Side-chain swaps in a minibinder against a putative zinc ribbon protein

The target is a putative zinc ribbon domain-containing protein, and the sequence used here may represent one domain of it. Its binding site spans helices and loops, with many methionines and other nonpolar side chains interspersed with polar and charged groups.

Target sequence: MENMNYCQSCAMPMGEGEKLFGTNLDGSKNEDYCKYCFKDGEFIADISMDEMIEGCIPHVVNANSTMTEESARAMMKEVFPKLKRWSK

Starting binder sequence: GAMTLAERLVAAGGTTEPFGMWVVANMLELLAKQVERAKREGRPEARRLVEDFEEHLEDFEEYVKLVGNEKTRELLEKMKRFFERARN

Here is the predicted structure of the unmutated complex.
Amino acid sequence: MENMNYCQSCAMPMGEGEKLFGTNLDGSKNEDYCKYCFKDGEFIADISMDEMIEGCIPHVVNANSTMTEESARAMMKEVFPKLKRWSK
Amino acid sequence: GAMTLAERLVAAGGTTEPFGMWVVANMLELLAKQVERAKREGRPEARRLVEDFEEHLEDFEEYVKLVGNEKTRELLEKMKRFFERARN
Repeated sequence: MENMNYCQSCAMPMGEGEKLFGTNLDGSKNEDYCKYCFKDGEFIADISMDEMIEGCIPHVVNANSTMTEESARAMMKEVFPKLKRWSK
Repeated sequence: GAMTLAERLVAAGGTTEPFGMWVVANMLELLAKQVERAKREGRPEARRLVEDFEEHLEDFEEYVKLVGNEKTRELLEKMKRFFERARN
């Protein structure tokens, strides 16, 4: 299995290397969360999982012509509860 | 294990190419809603939320310079206007 890091808040693939990693309070890289979700040891947007999903839907649909709002929402509702941020 | 969101998008015939762009755009829109709600409700964290919004706006502007298009440039302008209103 490839060692691929996926943001445990937004599911973004972070690729190889540390370019997209968020930062801990001390400035070191955080392997769990991307820089768009997590900075200085905190989540940048303190929102619910449902709010994250609903916000992503228009962008997912616009980027993927085979997706509808319904299929995007269903897919994210299946995936997001398994991510570290939302699994509680 | 379960497939990641990126893997599922590819399997459905979509793409992850603009993934960074739509994550940042989503976070900006979600933060804007949080700022409006916090200000309307008189919540003490409103000032911090505006600061978080500014940092995301800066990240989004950098991303738009690299890979932006008409829709993302329009969103950037809209969010800059929101920030000017919100910081007052």

The binder has 88 residues. Its helix 1 meets target M75, E78 and V79, helix 2 covers a broad area including target M12, I47, C56 and H59, and helix 3 lies beside target Y36 and K39. All structures and outcomes described here are computed predictions, plausible but untested by experiment. Each candidate is made from the running best and compared with it, and swaps always refer to binder positions.

(1) E7D, in helix 1, improves predicted binding over the starting design. The glutamate has no stable partner, whereas the shorter aspartate grazes target Y6, and binder Y63 gains a hydrogen bond to target Y36 elsewhere. The local contact is too light to explain the result by itself. D7 is carried forward.

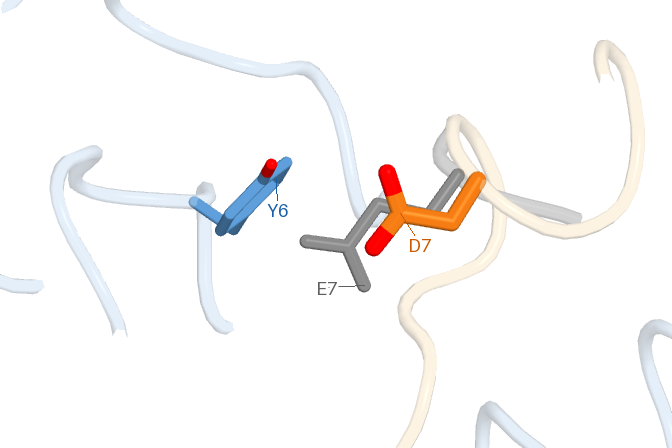
E7D beside target Y6, with the old side chain in gray, the new one in orange and the target's residues in blue. In every panel, a dashed line is a polar contact in that particular model; only those that persist from model to model count as bonds in the text.

(2) With R8D in helix 1 and V23N in helix 2, predicted affinity is far lower. Binder R8 forms a salt bridge with target E78, and binder V23 rests against target C10, M12 and Y36. The altered binder cannot be placed reliably, so its contacts are unknown. An acid facing E78 and a polar amide in a nonpolar patch are both plausible causes. Neither swap is kept.

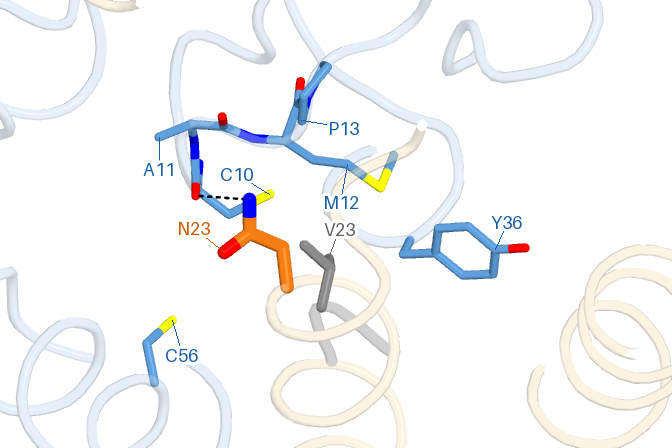
V23N among target C10, M12, Y36 and C56.

(3) L49M, in helix 3, gives a poorer predicted binder. The leucine only brushes target I44, yet the methionine variant has no dependable bound arrangement. So slight a contact does not account for the loss, and L49 stays.

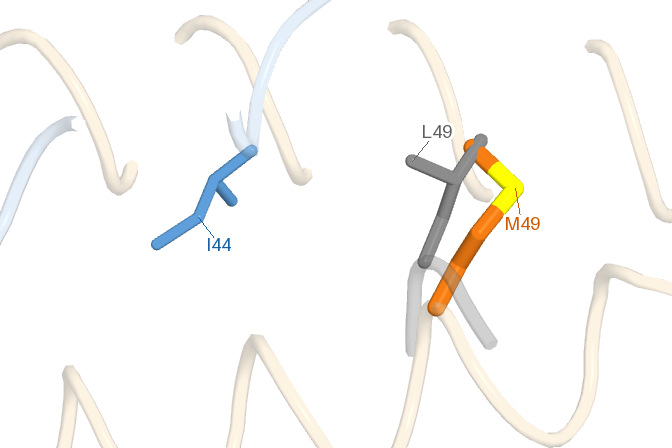
L49M next to target I44.

(4) The helix 2 pair E29K and L31R is computed to be unfavorable. Lysine loses the glutamate's hydrogen bond to target H59, while arginine keeps the leucine's contact with target I44 but brings a charge to that nonpolar side chain. Either could be costly, as could the loss of binder T15's backbone hydrogen bond to target N64. The running best stands.

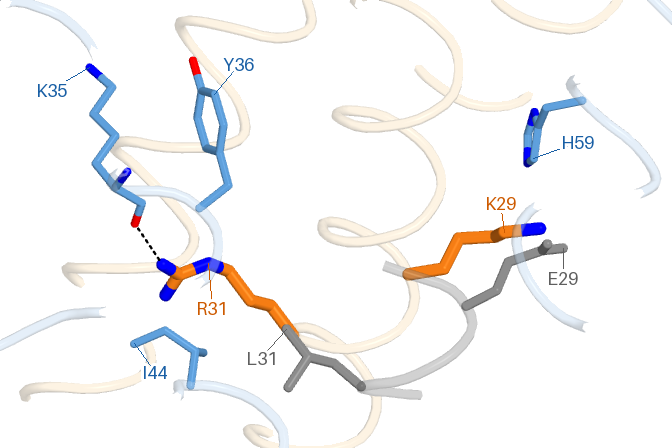
L31R and E29K with target K35, Y36, I44 and H59.

(5) Combining R8E in helix 1 with T15H in the following loop greatly reduces predicted binding. In the running best, R8 pairs with target E78 and the T15 backbone bonds to target N64; the variant yields no reliable complex. As in candidate 2, an acid at position 8 may be repelled by E78, although neither candidate isolates that swap. Both changes are dropped.

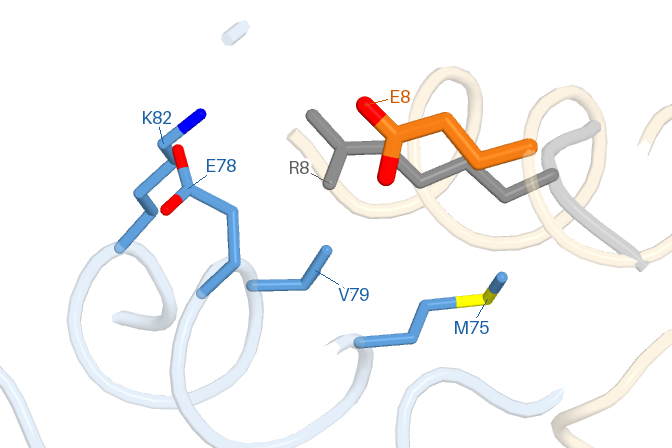
R8E near target M75, E78, V79 and K82.

(6) G20R and W22A, both in helix 2, make a far better predicted binder. Where glycine scarcely reaches target M12, arginine lies against target M12, P13 and L20 and hydrogen-bonds to the P13 backbone. Its long aliphatic stem and polar tip appear well suited to this loop. Alanine gives up the tryptophan's contact with target C56 but retains H59 and V60, perhaps letting the helix seat more easily. The two effects cannot be separated here, and both swaps enter the running best.

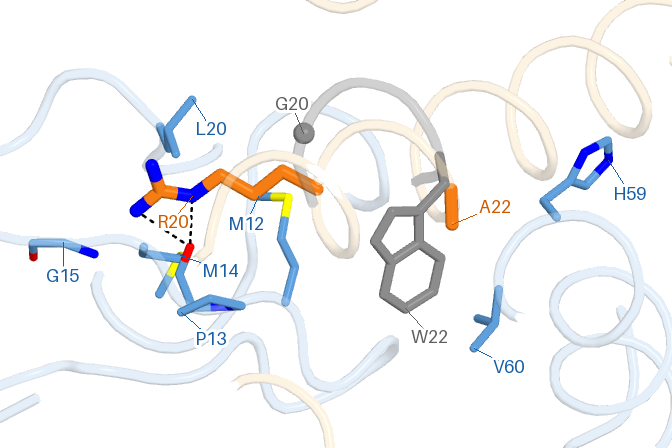
W22A and G20R with target M12, P13, L20, H59 and V60.

(7) Predicted affinity is lower with F19I and E29D in helix 2. The phenylalanine ring spans target A11, M12, P13 and V60, of which isoleucine reaches only P13. Aspartate preserves the hydrogen bond to target H59, so lost nonpolar coverage at position 19 seems the likelier cause. The pair is not retained.

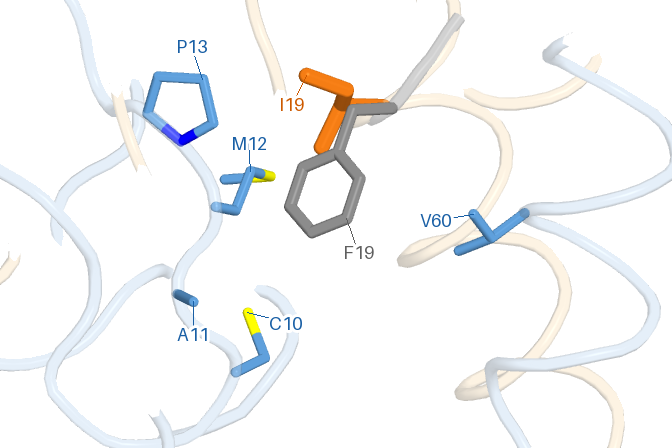
F19I against target A11, M12, P13 and V60.

(8) L5F and L9I in helix 1, together with R20G and N26F in helix 2, reduce predicted binding. Binder F5 shifts toward target A11, M75 and M76, binder I9 keeps target M75, and binder F26 adds target I47 and M52 to the asparagine's contacts. Glycine, however, forfeits the arginine's packing and hydrogen bond around target P13, which may outweigh the added nonpolar contact. The running best is unchanged.

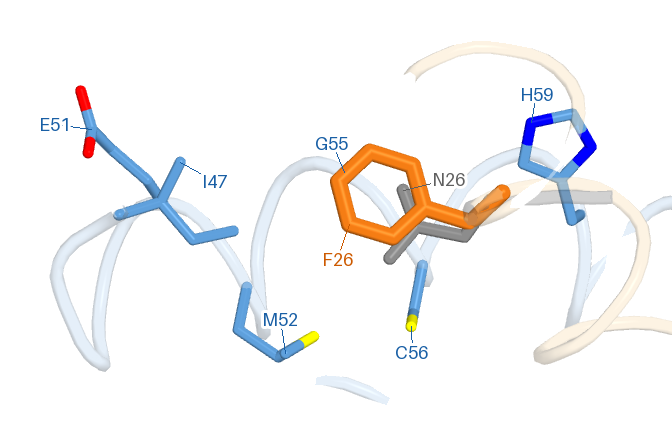
N26F with target I47, M52, G55 and C56.

(9) L9F in helix 1 and P18A in helix 2 are computed to be favorable together. Leucine contacts target M75, whereas the larger ring reaches target V60, A63, N64 and M67, and the F9 backbone hydrogen-bonds to N64. Position 18 skims target A63 before and after. The contacts point to F9, though replacing a proline may also steady the helix. Both swaps are carried forward.

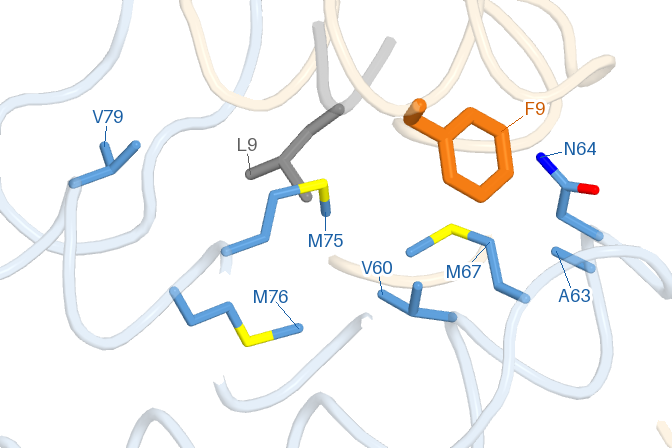
L9F among target V60, A63, N64, M67 and M75.

(10) The candidate bearing F19W and Q34N in helix 2 and R48E and Y63Q in helix 3 is a poorer predicted binder. Tryptophan trades target P13 for A11, M12, V60 and M76, and binder N34 bonds to the target I44 backbone. At position 48, a salt bridge with target D40 becomes a meeting of like charges, while position 63 stays marginal to target Y36. That repulsion, or the loss of binder F9's hydrogen bond to target N64, could offset the gains. None of these swaps is kept.

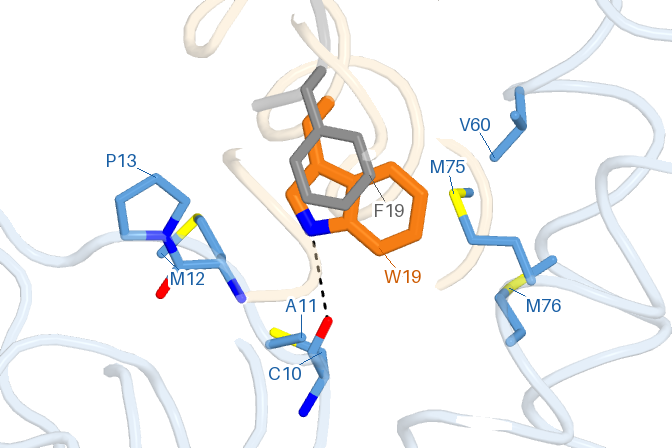
F19W with target A11, M12, P13, V60 and M76.

(11) R8I in helix 1 and V23M in helix 2 leave predicted binding essentially unchanged. Isoleucine still meets target M75 but cannot pair with E78, and methionine adds target C56 to the valine's contacts with C10 and M12. Either the salt bridge is dispensable or the extra packing compensates for it. The running best keeps R8 and V23.

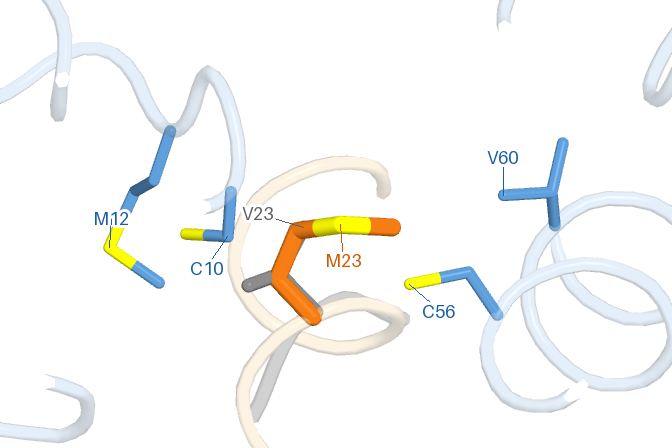
V23M beside target C10, M12, C56 and V60.

(12) G14T, in the loop after helix 1, and Y63M, in helix 3, lower predicted affinity. Threonine makes a hydrogen bond to target N64 that glycine lacks, but binder F9 loses its own bond to N64 and its packing there and at target A63. Position 63 remains at the fringe of target Y36. The new bond may displace a better arrangement, and the candidate is set aside.

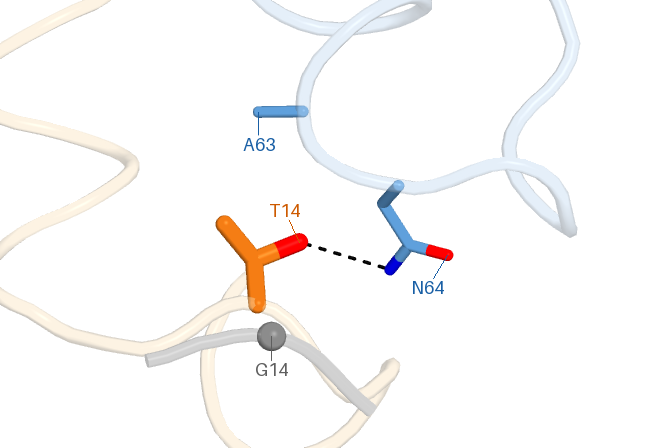
G14T next to target A63 and N64.

(13) Predicted affinity is higher with V24L and Q34R in helix 2, H56M in helix 3 and L75F in helix 4. Arginine turns a glancing contact into a salt bridge with target E42 and a hydrogen bond to the target I44 backbone. Phenylalanine rests against target H59, which leucine hardly reaches. Binder L24 and M56 both maintain contact with target Y36, although the histidine's bond to the target K35 backbone is lost. Longer reach at positions 34 and 75 plausibly helps, but no swap is isolated. All four join the running best.

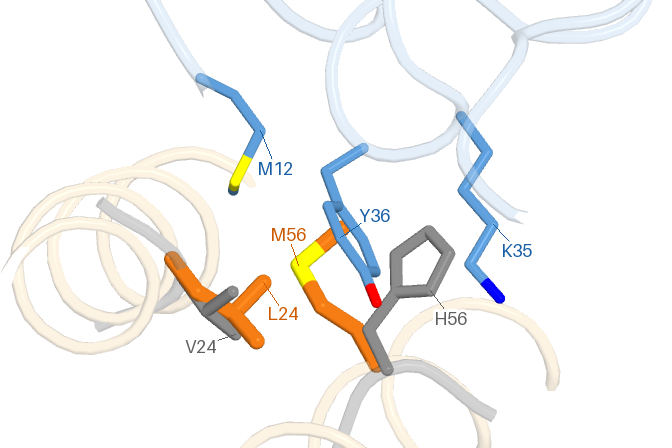
H56M and V24L around target M12, K35 and Y36.

(14) A22N with N26F, in helix 2, is computed to be unfavorable. Binder N22 meets target H59 and V60 as alanine does, and binder F26 exchanges a hydrogen bond to the target M52 backbone for nonpolar contact with I47 and M52. Elsewhere, binder F9 loses its contact with target A63 and its bond to N64, suggesting that the added bulk shifts the fit. Neither swap is adopted.

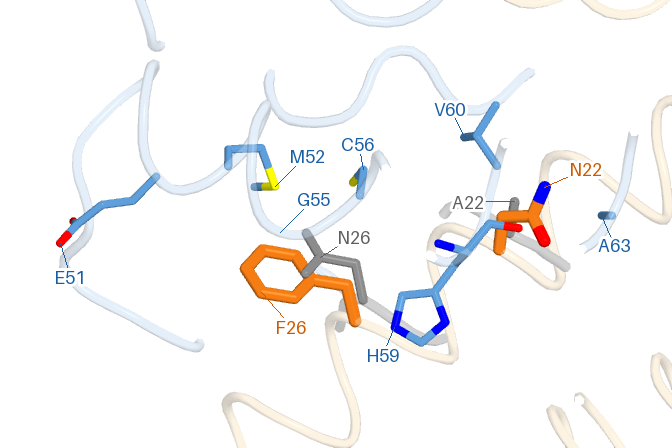
N26F and A22N with target M52, G55, C56, H59 and V60.

(15) The loop swaps G13Q and N69L, with L30R in helix 2 and D59E in helix 3, give a poorer predicted binder. Binder Q13 gains contacts with target V60 and N64, and E59 reproduces the aspartate's bonds to target K35 and Y36. However, arginine brings a charge to the nonpolar target residues A45 and I47, and leucine touches target A63 in place of a hydrogen bond to the N62 backbone. Either of these could explain the decline, and the running best stands.

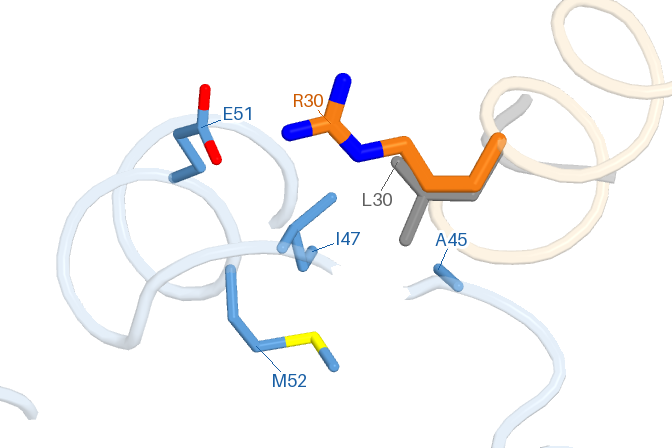
L30R near target A45, I47, E51 and M52.

(16) A18L in helix 2 and D52S in helix 3 reduce predicted binding. Leucine, like alanine, only grazes target A63. Serine replaces the aspartate's packing and salt bridge at target K39 with a hydrogen bond. Losing that charge pair is a possible cause, even though binder E55 gains a salt bridge to the same lysine. Both swaps are dropped.

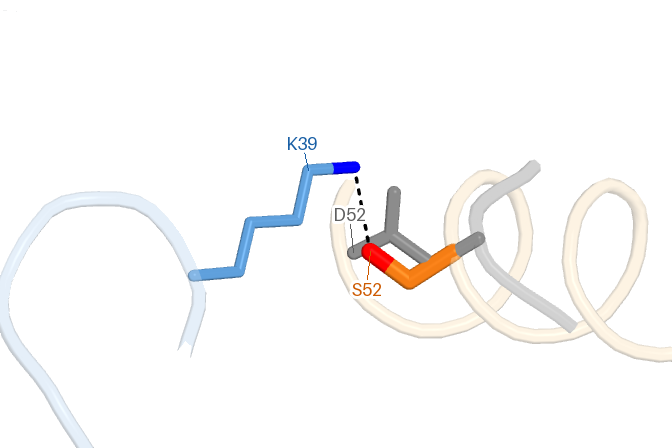
D52S facing target K39.

(17) With A12K in helix 1 and N26F in helix 2, predicted binding is about the same. Lysine keeps the alanine's contacts with target T66 and M67 and adds a backbone hydrogen bond to target N64. Phenylalanine again trades the bond to the target M52 backbone for broader packing. The gains and losses may roughly cancel, and neither swap is carried forward.

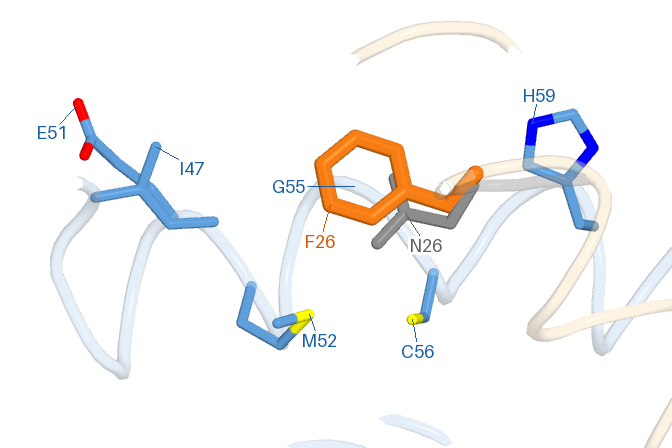
N26F among target I47, M52, G55, C56 and H59.

The best design overall is candidate 13, a far better predicted binder than the start, with a confidently modelled interface. It carries E7D, L9F, P18A, G20R, W22A, V24L, Q34R, H56M and L75F.

Final binder sequence: GAMTLADRFVAAGGTTEAFRMAVLANMLELLAKRVERAKREGRPEARRLVEDFEEMLEDFEEYVKLVGNEKTREFLEKMKRFFERARN

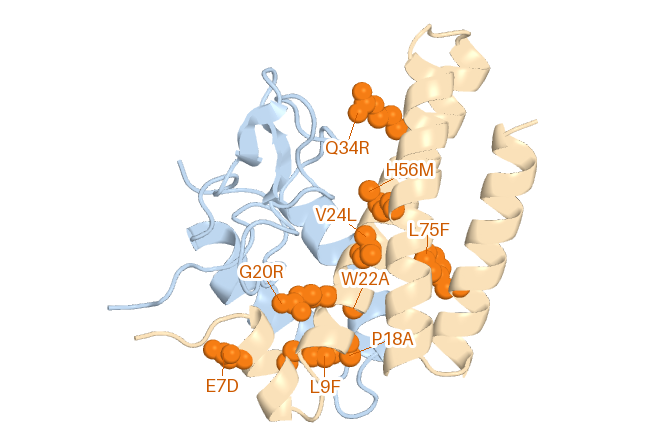
The final complex, with the target in pale blue, the binder in pale orange and the side chains that differ from the start as orange spheres.

The predictions favor a broad nonpolar face on binder helices 1 and 2. Leucine at 5 lies by target M75 and V79, and phenylalanines at 9 and 19 cover the areas around target M67 and P13, respectively. Alanine suffices at 22, while nonpolar side chains at 23, 24, 27, 30 and 31 span target M12, Y36, M52, I47 and I44. From the other helices, binder M56 meets target Y36 and binder F75 meets target H59.

Around this face, the favored designs place arginine at 20 against the target P13 loop and at 34 beside target E42. Acids at 29, 52 and 59 face target H59, K39 and K35, respectively, and asparagine at 26 bonds to the target backbone, where no candidate with phenylalanine does better. The predictions disfavor acids at 8, a polar residue at 23, arginine at 30 or 31, and changes that cost binder F9 its hydrogen bond to target N64. Because most swaps come in groups, these preferences are firmer for the combinations than for any single position.